The target is a DUF2383 domain-containing protein from Flavobacteriaceae. Its binding site is mostly helical, with exposed nonpolar side chains bordered by charged ones. The starting design, a 93-residue minibinder, meets it with helices 2 and 3.

Target sequence: MIHTDETTKETVSTLEGLISILEDGKLGYTNAAEHVENPAIKADFLEYARERALFIVEIQDEINKLGKSTDTSGGGPLGALHRTWIDIKSSFTGGDTEAIINACITGEEAAIEKYKMALEKNELELNQIAVVSKHLNSIENTLAKIKAKKLS

Starting binder: NERLLRLLQDALATVRRDLDGASPRDEAAYERIVANGIRDVRAVHALAQRQRRSGELTPREFADSVDNALRVLPQMTFLAEEFERRMRRAAAQ

The two are predicted to dock like this:
């Protein structure tokens, strides 16, 4: 699959970008769950983290179907932006529940934008569109639930 | 905290403006523009960390500054991704 057409390389790159933002979301929810005291909110955050882990596996499966399993990220400006986001997120050592919820909202909004862009690029095949669209719907529903927690 | 938010918004606006003006064939300019944006965001975060340690920011104000930085970086990533699409299109011509 190495040196196949440029379309396949762009598809894999797009899917790898989705894995990256999903990993950020999984870590974000795991951290949020560790810092909230309300057991119902904590349980919800742990469930959202598990959902992100499942989404990662589903995207990895799509990459594998294209004959690719090697992560090519880590360099360049996109990799540097991702690492910066992780570094700043990791510097968070606490805060009240509202601040934790705001950070989760920020992460979900970033994921939604990345998913919408992936669908707009017209680089995905039908199976991938179905998986990515399912993820996007779930992430949008989670965002709505998190915003409701902020209001309560 | 309002000042910190404005600095983050300025960093994002600078990246947007500079990428809009850059040639999609100039990979070095692309790398420089994004690196400068990252440096600006990191500088604002470092300032917020100093102000938290000094007591100039409450814990809530520091958490808000973190949230704002975490909002700006995905927007900057979006701009970078759009520029990379322009680069791929230019290379195909």
């Amino acid at each position: 699959m190495i040196h196949t057409d440029e379309t396949t390389k762009e598809t894999v790159s797009t899917l790898e970008g989705l894995i990256s933002i999903l990993e950020d979301g999984k870590l974000g929810y795991t951290n949020a769950a560790e810092h909230v005291e309300n057991p119902a909110i904590k349980a919800d955050f742990l469930e959202y983290a598990r959902e992100r882990a499942l989404f990662i596996v589903e995207i990895q499966d799509e990459i594998n179907k294209l004959g690719k399993s090697t992560d090519t990220s880590g360099g360049g400006p996109l990799g540097a932006l991702h690492r910066t986001w992780i570094d700043i997120k990791s510097s968070f050592t606490g805060g009240d529940t509202e601040a934790i919820i705001n950070a989760c909202i920020t992460g979900e909004e970033a994921a939604i934008e990345k998913y919408k862009m992936a669908l707009e690029k017209n680089e995905l095949e039908l199976n991938q569109i179905a998986v990515v669209s399912k993820h996007l719907n779930s992430i949008e529903n989670t965002l709505a639930k998190i915003k409701a927690k902020k209001l309560s | 905290n309002e000042r910190l938010l404005r600095l983050l918004q300025d960093a994002l606006a600078t990246v947007r403006r500079d990428l809009d003006g850059a040639s999609p064939r100039d990979e070095a300019a692309y790398e420089r523009i994004v690196a400068n944006g990252i440096r600006d965001v990191r500088a604002v975060h470092a300032l917020a960390q100093r102000q938290r340690r000094s007591g100039e920011l409450t814990p809530r104000e520091f958490a808000d500054s973190v949230d704002n930085a975490l909002r700006v970086l995905p927007q900057m990533t979006f701009l970078a991704e759009e520029f990379e699409r322009r680069m791929r299109r230019a290379a195909a011509q």

All structures and binding outcomes here are in silico predictions, not measurements. Each variant is built on the current lead, initially the starting binder. Residues are the binder's unless marked as the target's.

## Variant 1: R42K

R42K is predicted to perform on par with the current lead and is not kept. On helix 2, arginine hydrogen-bonds to target T84 and forms a salt bridge with target D87. Lysine only rests against target T84, suggesting those polar links are dispensable here.

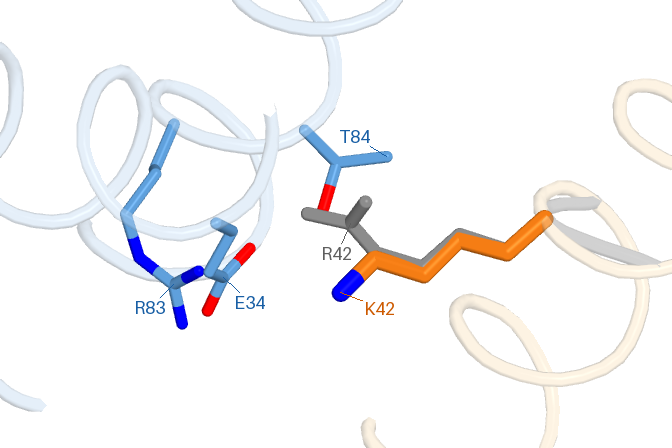
R42K near target E34, R83 and T84, with the old side chain gray, the new one orange and target residues blue. Here and below, any dashes link polar atoms that lie close in one sampled model; only those that persist from model to model count as bonds in the text.

## Variant 2: R60K, P74N, M76A, E81Y

The computed outcome of these helix 3 swaps is flat, so the lead stands. K60 and Y81 give up salt bridges to target E98 and K114 respectively, and A76 largely withdraws from target L81. New contacts may compensate: N74 hydrogen-bonds to target W85, and A80 settles against target L78.

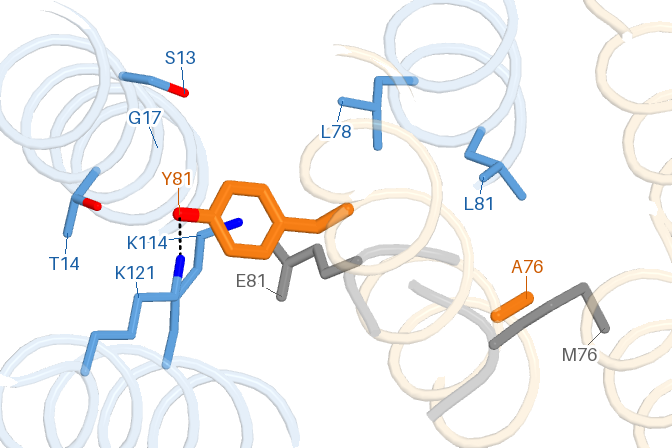
E81Y and M76A near target L78, L81 and K114.

## Variant 3: V66I, D67N, P74F, Q75R

This set confers improved predicted binding and becomes the current lead. On helix 3, I66 adds contact with target I88, F74 reaches target I21 in place of W85, and R75 gains a salt bridge to target E113. N67 trades target N102 and T106 for A103. Added nonpolar packing and charge pairing plausibly help, but no swap can be credited alone.

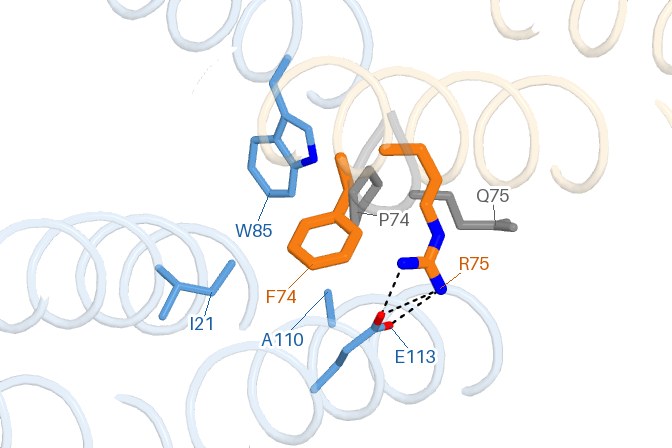
P74F and Q75R near target I21, W85, A110 and E113.

## Variant 4: E31A, I38F, R60L, N67R

The prediction is reduced binding, and the set is dropped. F38 keeps isoleucine's partners, target A80, L81 and T84. However, A31 only grazes target P77, L60 cannot pair with target D96 and E98, and R67 leaves target A103. Any of these changes could contribute.

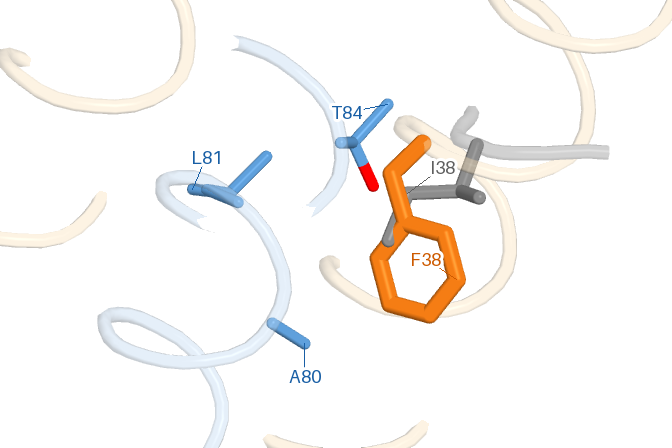
I38F near target A80, L81 and T84.

## Variant 5: R42K

On the updated binder, R42K is modelled on par with the current lead and is not adopted. Lysine again touches target T84 without arginine's hydrogen bond or its bridge to target D87, supporting the idea that these add little.

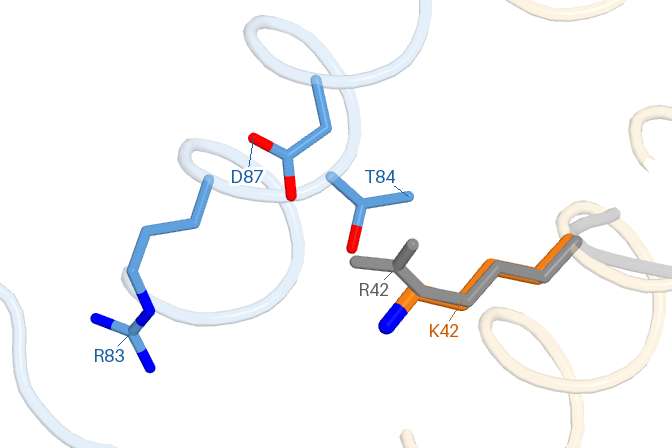
R42K near target R83, T84 and D87.

## Variant 6: H45Q, A63V, E81W

The computed outcome is negative for binding, so the lead stays. V63 adds target A99, and W81 spreads across target T14, L78, K114, M117 and K121. Yet Q45 loses the hydrogen bond to target S91, and W81 the salt bridge to target K114. Broader contact may not repay those polar losses.

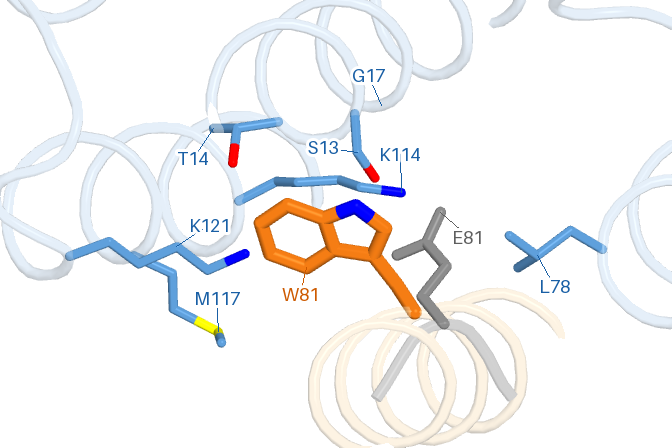
E81W near target T14, L78, K114, M117 and K121.

## Variant 7: V44I

V44I confers no appreciable change in predicted binding and is left out. Neither side chain at this helix 2 position makes lasting contact with the target, which probably explains why an extra carbon matters little.

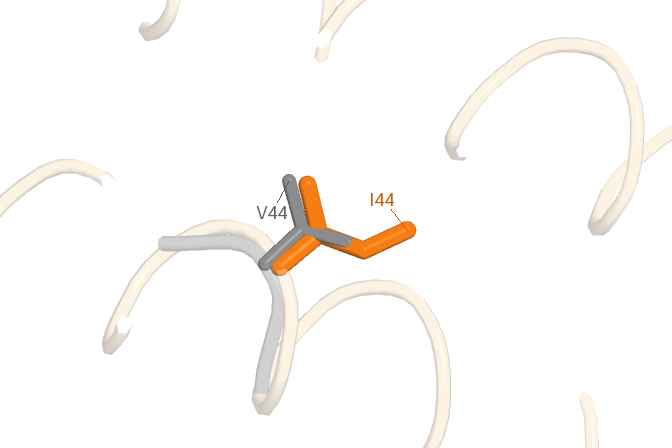
V44I, with no target residue near enough to draw.

## Variant 8: I38V, R42Y, R89T

The prediction is about the same binding, leaving the lead in place. The smaller V38 loses target A80, and T89 loses a salt bridge to target E123. Y42 lies against target T84 and D87 and hydrogen-bonds to the latter, perhaps standing in for arginine.

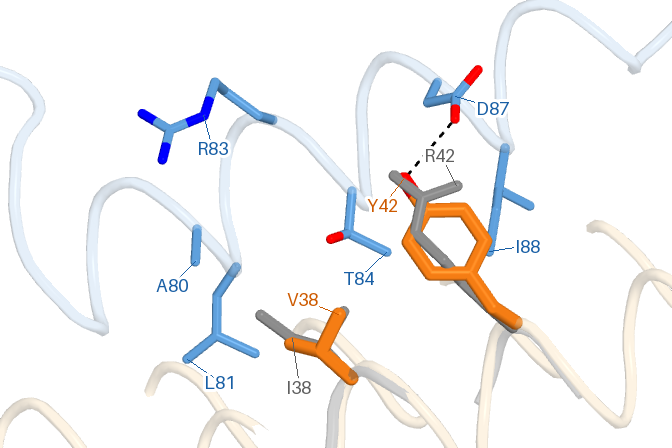
R42Y and I38V near target A80, L81, T84 and D87.

## Variant 9: R88K

R88K is expected to perform on par with the current lead and is not kept. Near the end of helix 3, arginine pairs with target E10 and hydrogen-bonds to target S13. Lysine holds neither, so these peripheral links appear to contribute little.

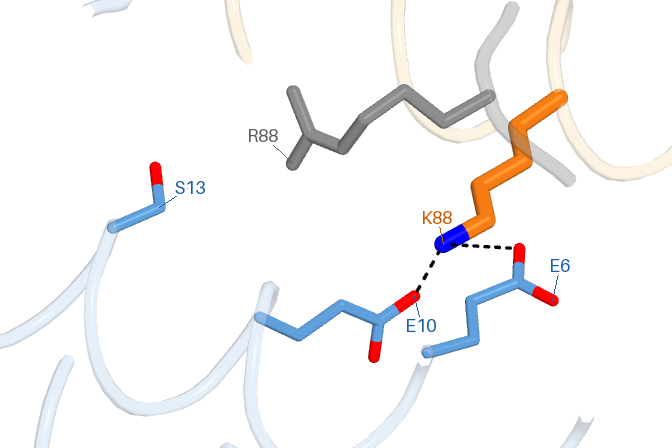
R88K near target E6, E10 and S13.

## Variant 10: G21N, R42K, V44I

The computed outcome is flat, and the lead is unchanged. Position 21, on helix 1, and position 44 have no stable target partner before or after. K42 again keeps only its packing against target T84, consistent with the single swaps.

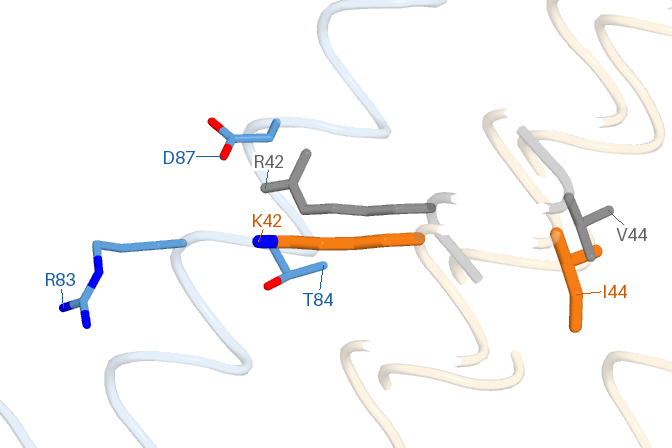
R42K and V44I, shown with target R83, T84 and D87.

## Variant 11: I38L, A80V, R85E

These swaps confer no clear change in predicted binding and are set aside. L38 retains the same partners, while V80 sits more fully against target L78 and L81. E85 turns repulsion from target K121 into a salt bridge, but now faces like charges in target E10 and E123, arginine's former partners. Gains and losses may cancel.

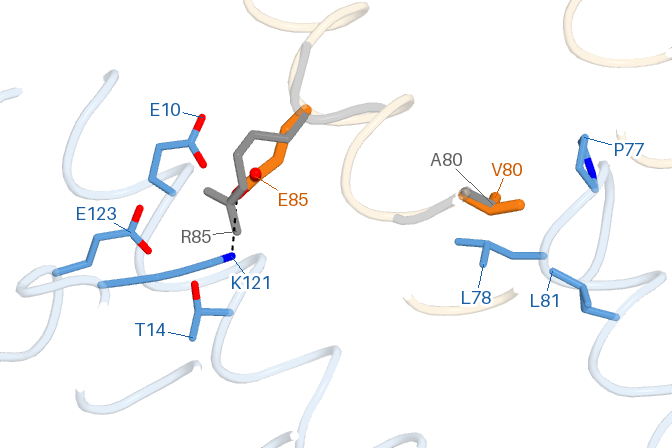
R85E and A80V near target E10, L78, L81, K121 and E123.

## Variant 12: F78L

The prediction is greatly enhanced binding, making F78L the current lead. Both side chains sit on helix 3 against target M117, so the contacts do not explain the gain. One possibility is that a smaller, branched hydrophobe fits here more comfortably than a rigid ring.

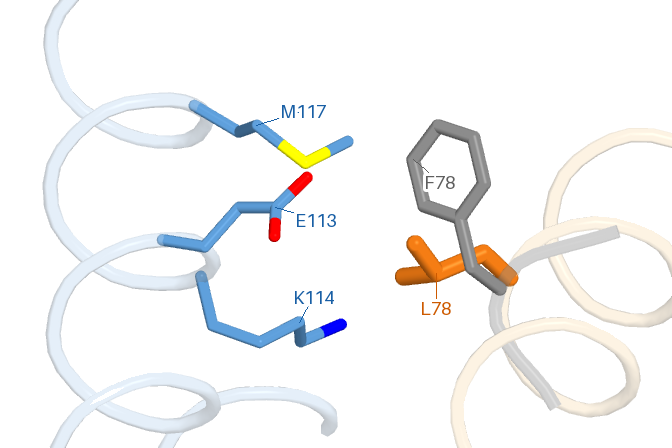
F78L near target E113, K114 and M117.

## Variant 13: Y30K, I38V, A63L, E81R

This variant is predicted to perform far worse than the current lead and is discarded. It cannot be placed reliably on the target, so its contacts are unknown. In the lead, Y30 rests on target P77, I38 on target A80, L81 and T84, and A63 on target F92. E81 pairs with target K114, so reversing its charge could cause repulsion, though that effect is not isolated.

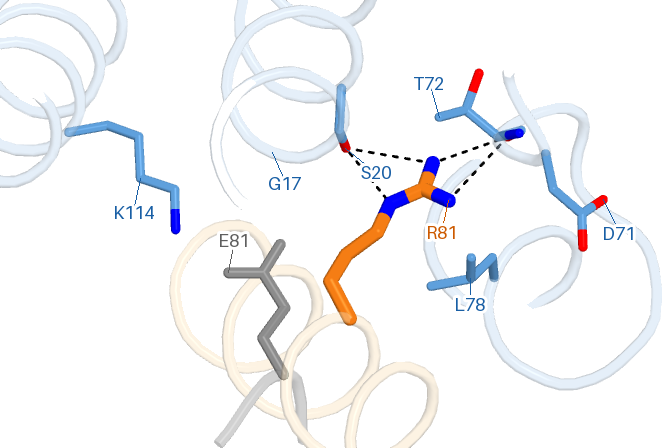
E81R in an uncertain pose, with target G17, S20, L78 and K114.

## Variant 14: R42Q, H45F, R75N, R88Y

The computed outcome is strongly negative, and the lead stands. Salt bridges to target D87, E113 and E10 disappear, along with hydrogen bonds to target T84, S91 and S13. Earlier swaps at 42 and 88 were tolerated, which points tentatively to positions 45 and 75, or to the combined loss of positive charge.

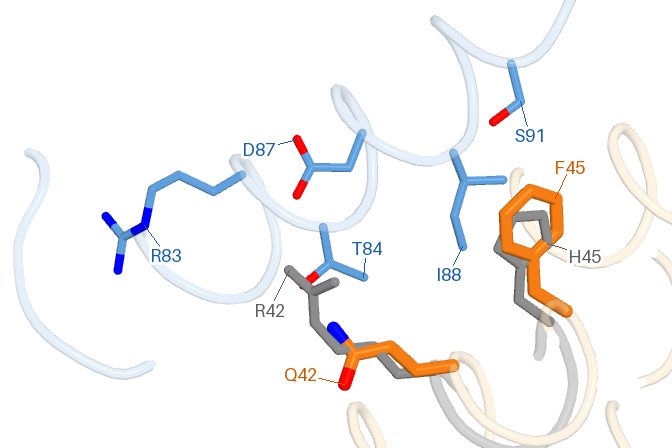
R42Q and H45F near target T84, D87, I88 and S91.

## Variant 15: L78H

L78H confers sharply diminished predicted binding and is dropped. Histidine still touches target M117, so the partner alone explains nothing. A polar ring probably suits the greasy methionine less well than leucine does, and costs more to remove from water.

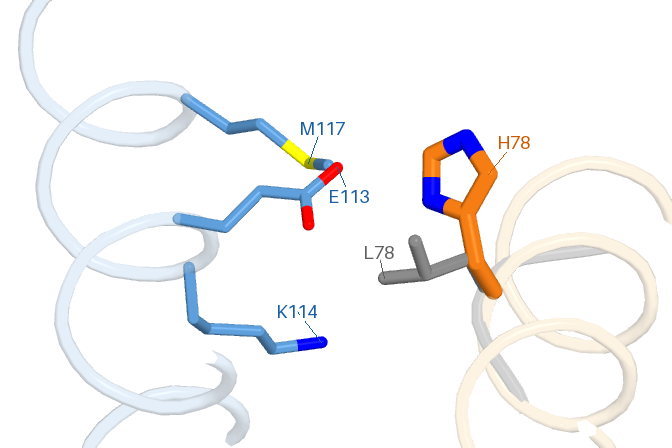
L78H near target E113, K114 and M117.

## Variant 16: E31R, F74H, T77I

The prediction is enhanced binding, and this set becomes the current lead. R31 stays against target P77. H74 gives up target I21 but hydrogen-bonds to target E113, while I77 nestles against target L81 and H82, where threonine made only glancing contact with the site. L70 also regains a backbone hydrogen bond to target W85 and reaches target T106. The benefit may be shared among the swaps, and comes despite R60 losing its salt bridges.

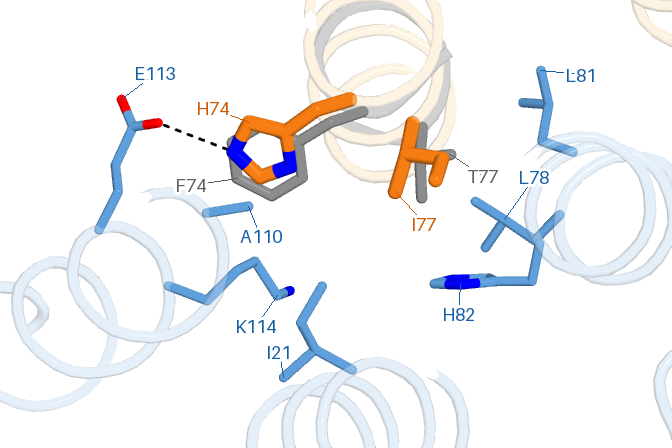
F74H and T77I near target I21, L81, H82 and E113.

## Variant 17: L70V

L70V is modelled to perform worse than the current lead, so leucine stays. On helix 3, valine keeps target W85 and K89 but loses target I88 and T106 and the backbone hydrogen bond. N67 also loses its hydrogen bond to target T106. Leucine's longer reach seems to matter.

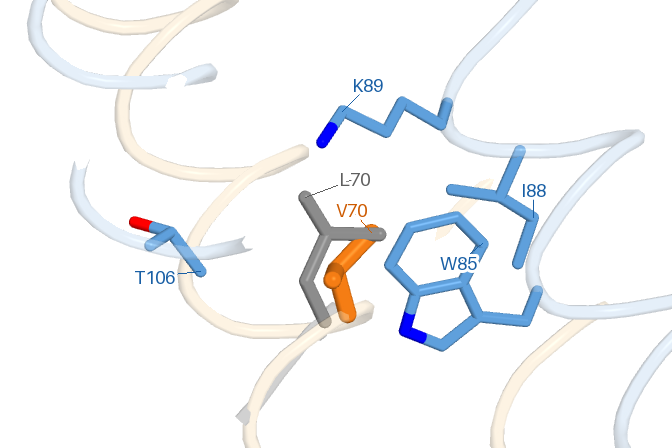
L70V near target W85, I88, K89 and T106.

## Variant 18: L78F

The computed outcome of restoring phenylalanine is negative, and leucine is retained. The ring leaves target M117 for target I21, A110, E113 and K114, while H74 shifts from target E113 and K114 toward I21 and D24. The rings may compete for space, though leucine was also favored before H74 arrived.

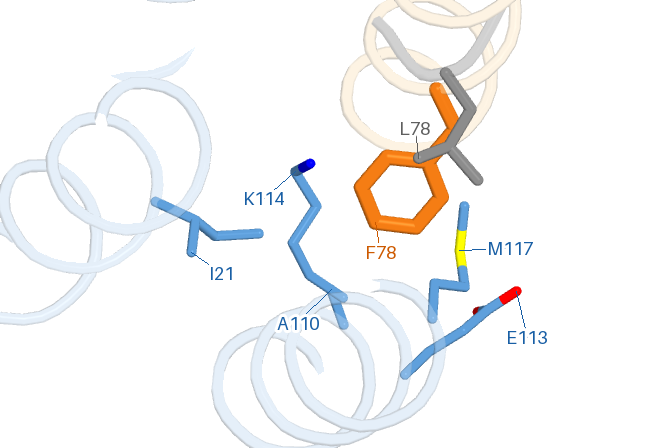
L78F near target I21, A110, E113, K114 and M117.

## What the predictions favor

The best design is variant 16, predicted to bind far better than the start, with a confidently modelled interface. It carries E31R, V66I, D67N, P74H, Q75R, T77I and F78L.

Final binder: NERLLRLLQDALATVRRDLDGASPRDEAAYRRIVANGIRDVRAVHALAQRQRRSGELTPREFADSINNALRVLHRMILLAEEFERRMRRAAAQ

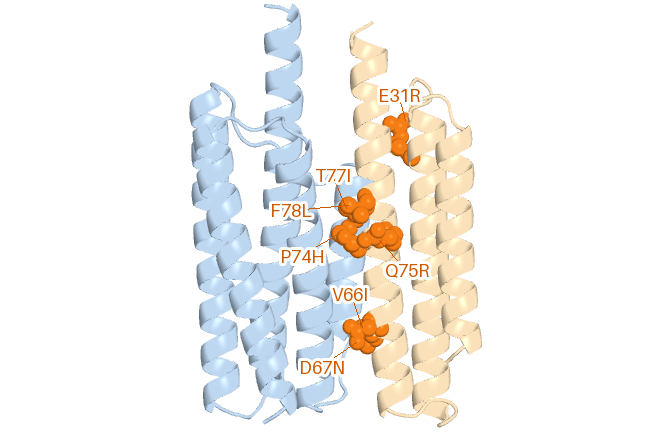
The final complex, with the target pale blue, the binder pale orange and side chains that differ from the start as orange spheres.

The predictions favor an aliphatic core on helix 3. The clearest evidence is for leucine at 78, against target M117, and leucine at 70, against target W85 and I88. I66 and I77 extend this nonpolar face, though each was tested only in combination. On helix 2, Y30, V34 and I38 cover the patch around target P77 and L81.

Around that core, the best design keeps complementary polar groups: H74 and R75 for target E113, E81 for target K114, and H45 for target S91. Their support also comes from combined swaps. Positions 42 and 88 tolerate lysine, and 44 tolerates isoleucine.

The predictions argue against phenylalanine or histidine at 78, shortening 70 to valine, and stripping several polar partners at once. Touching more of the target does not by itself improve predicted binding.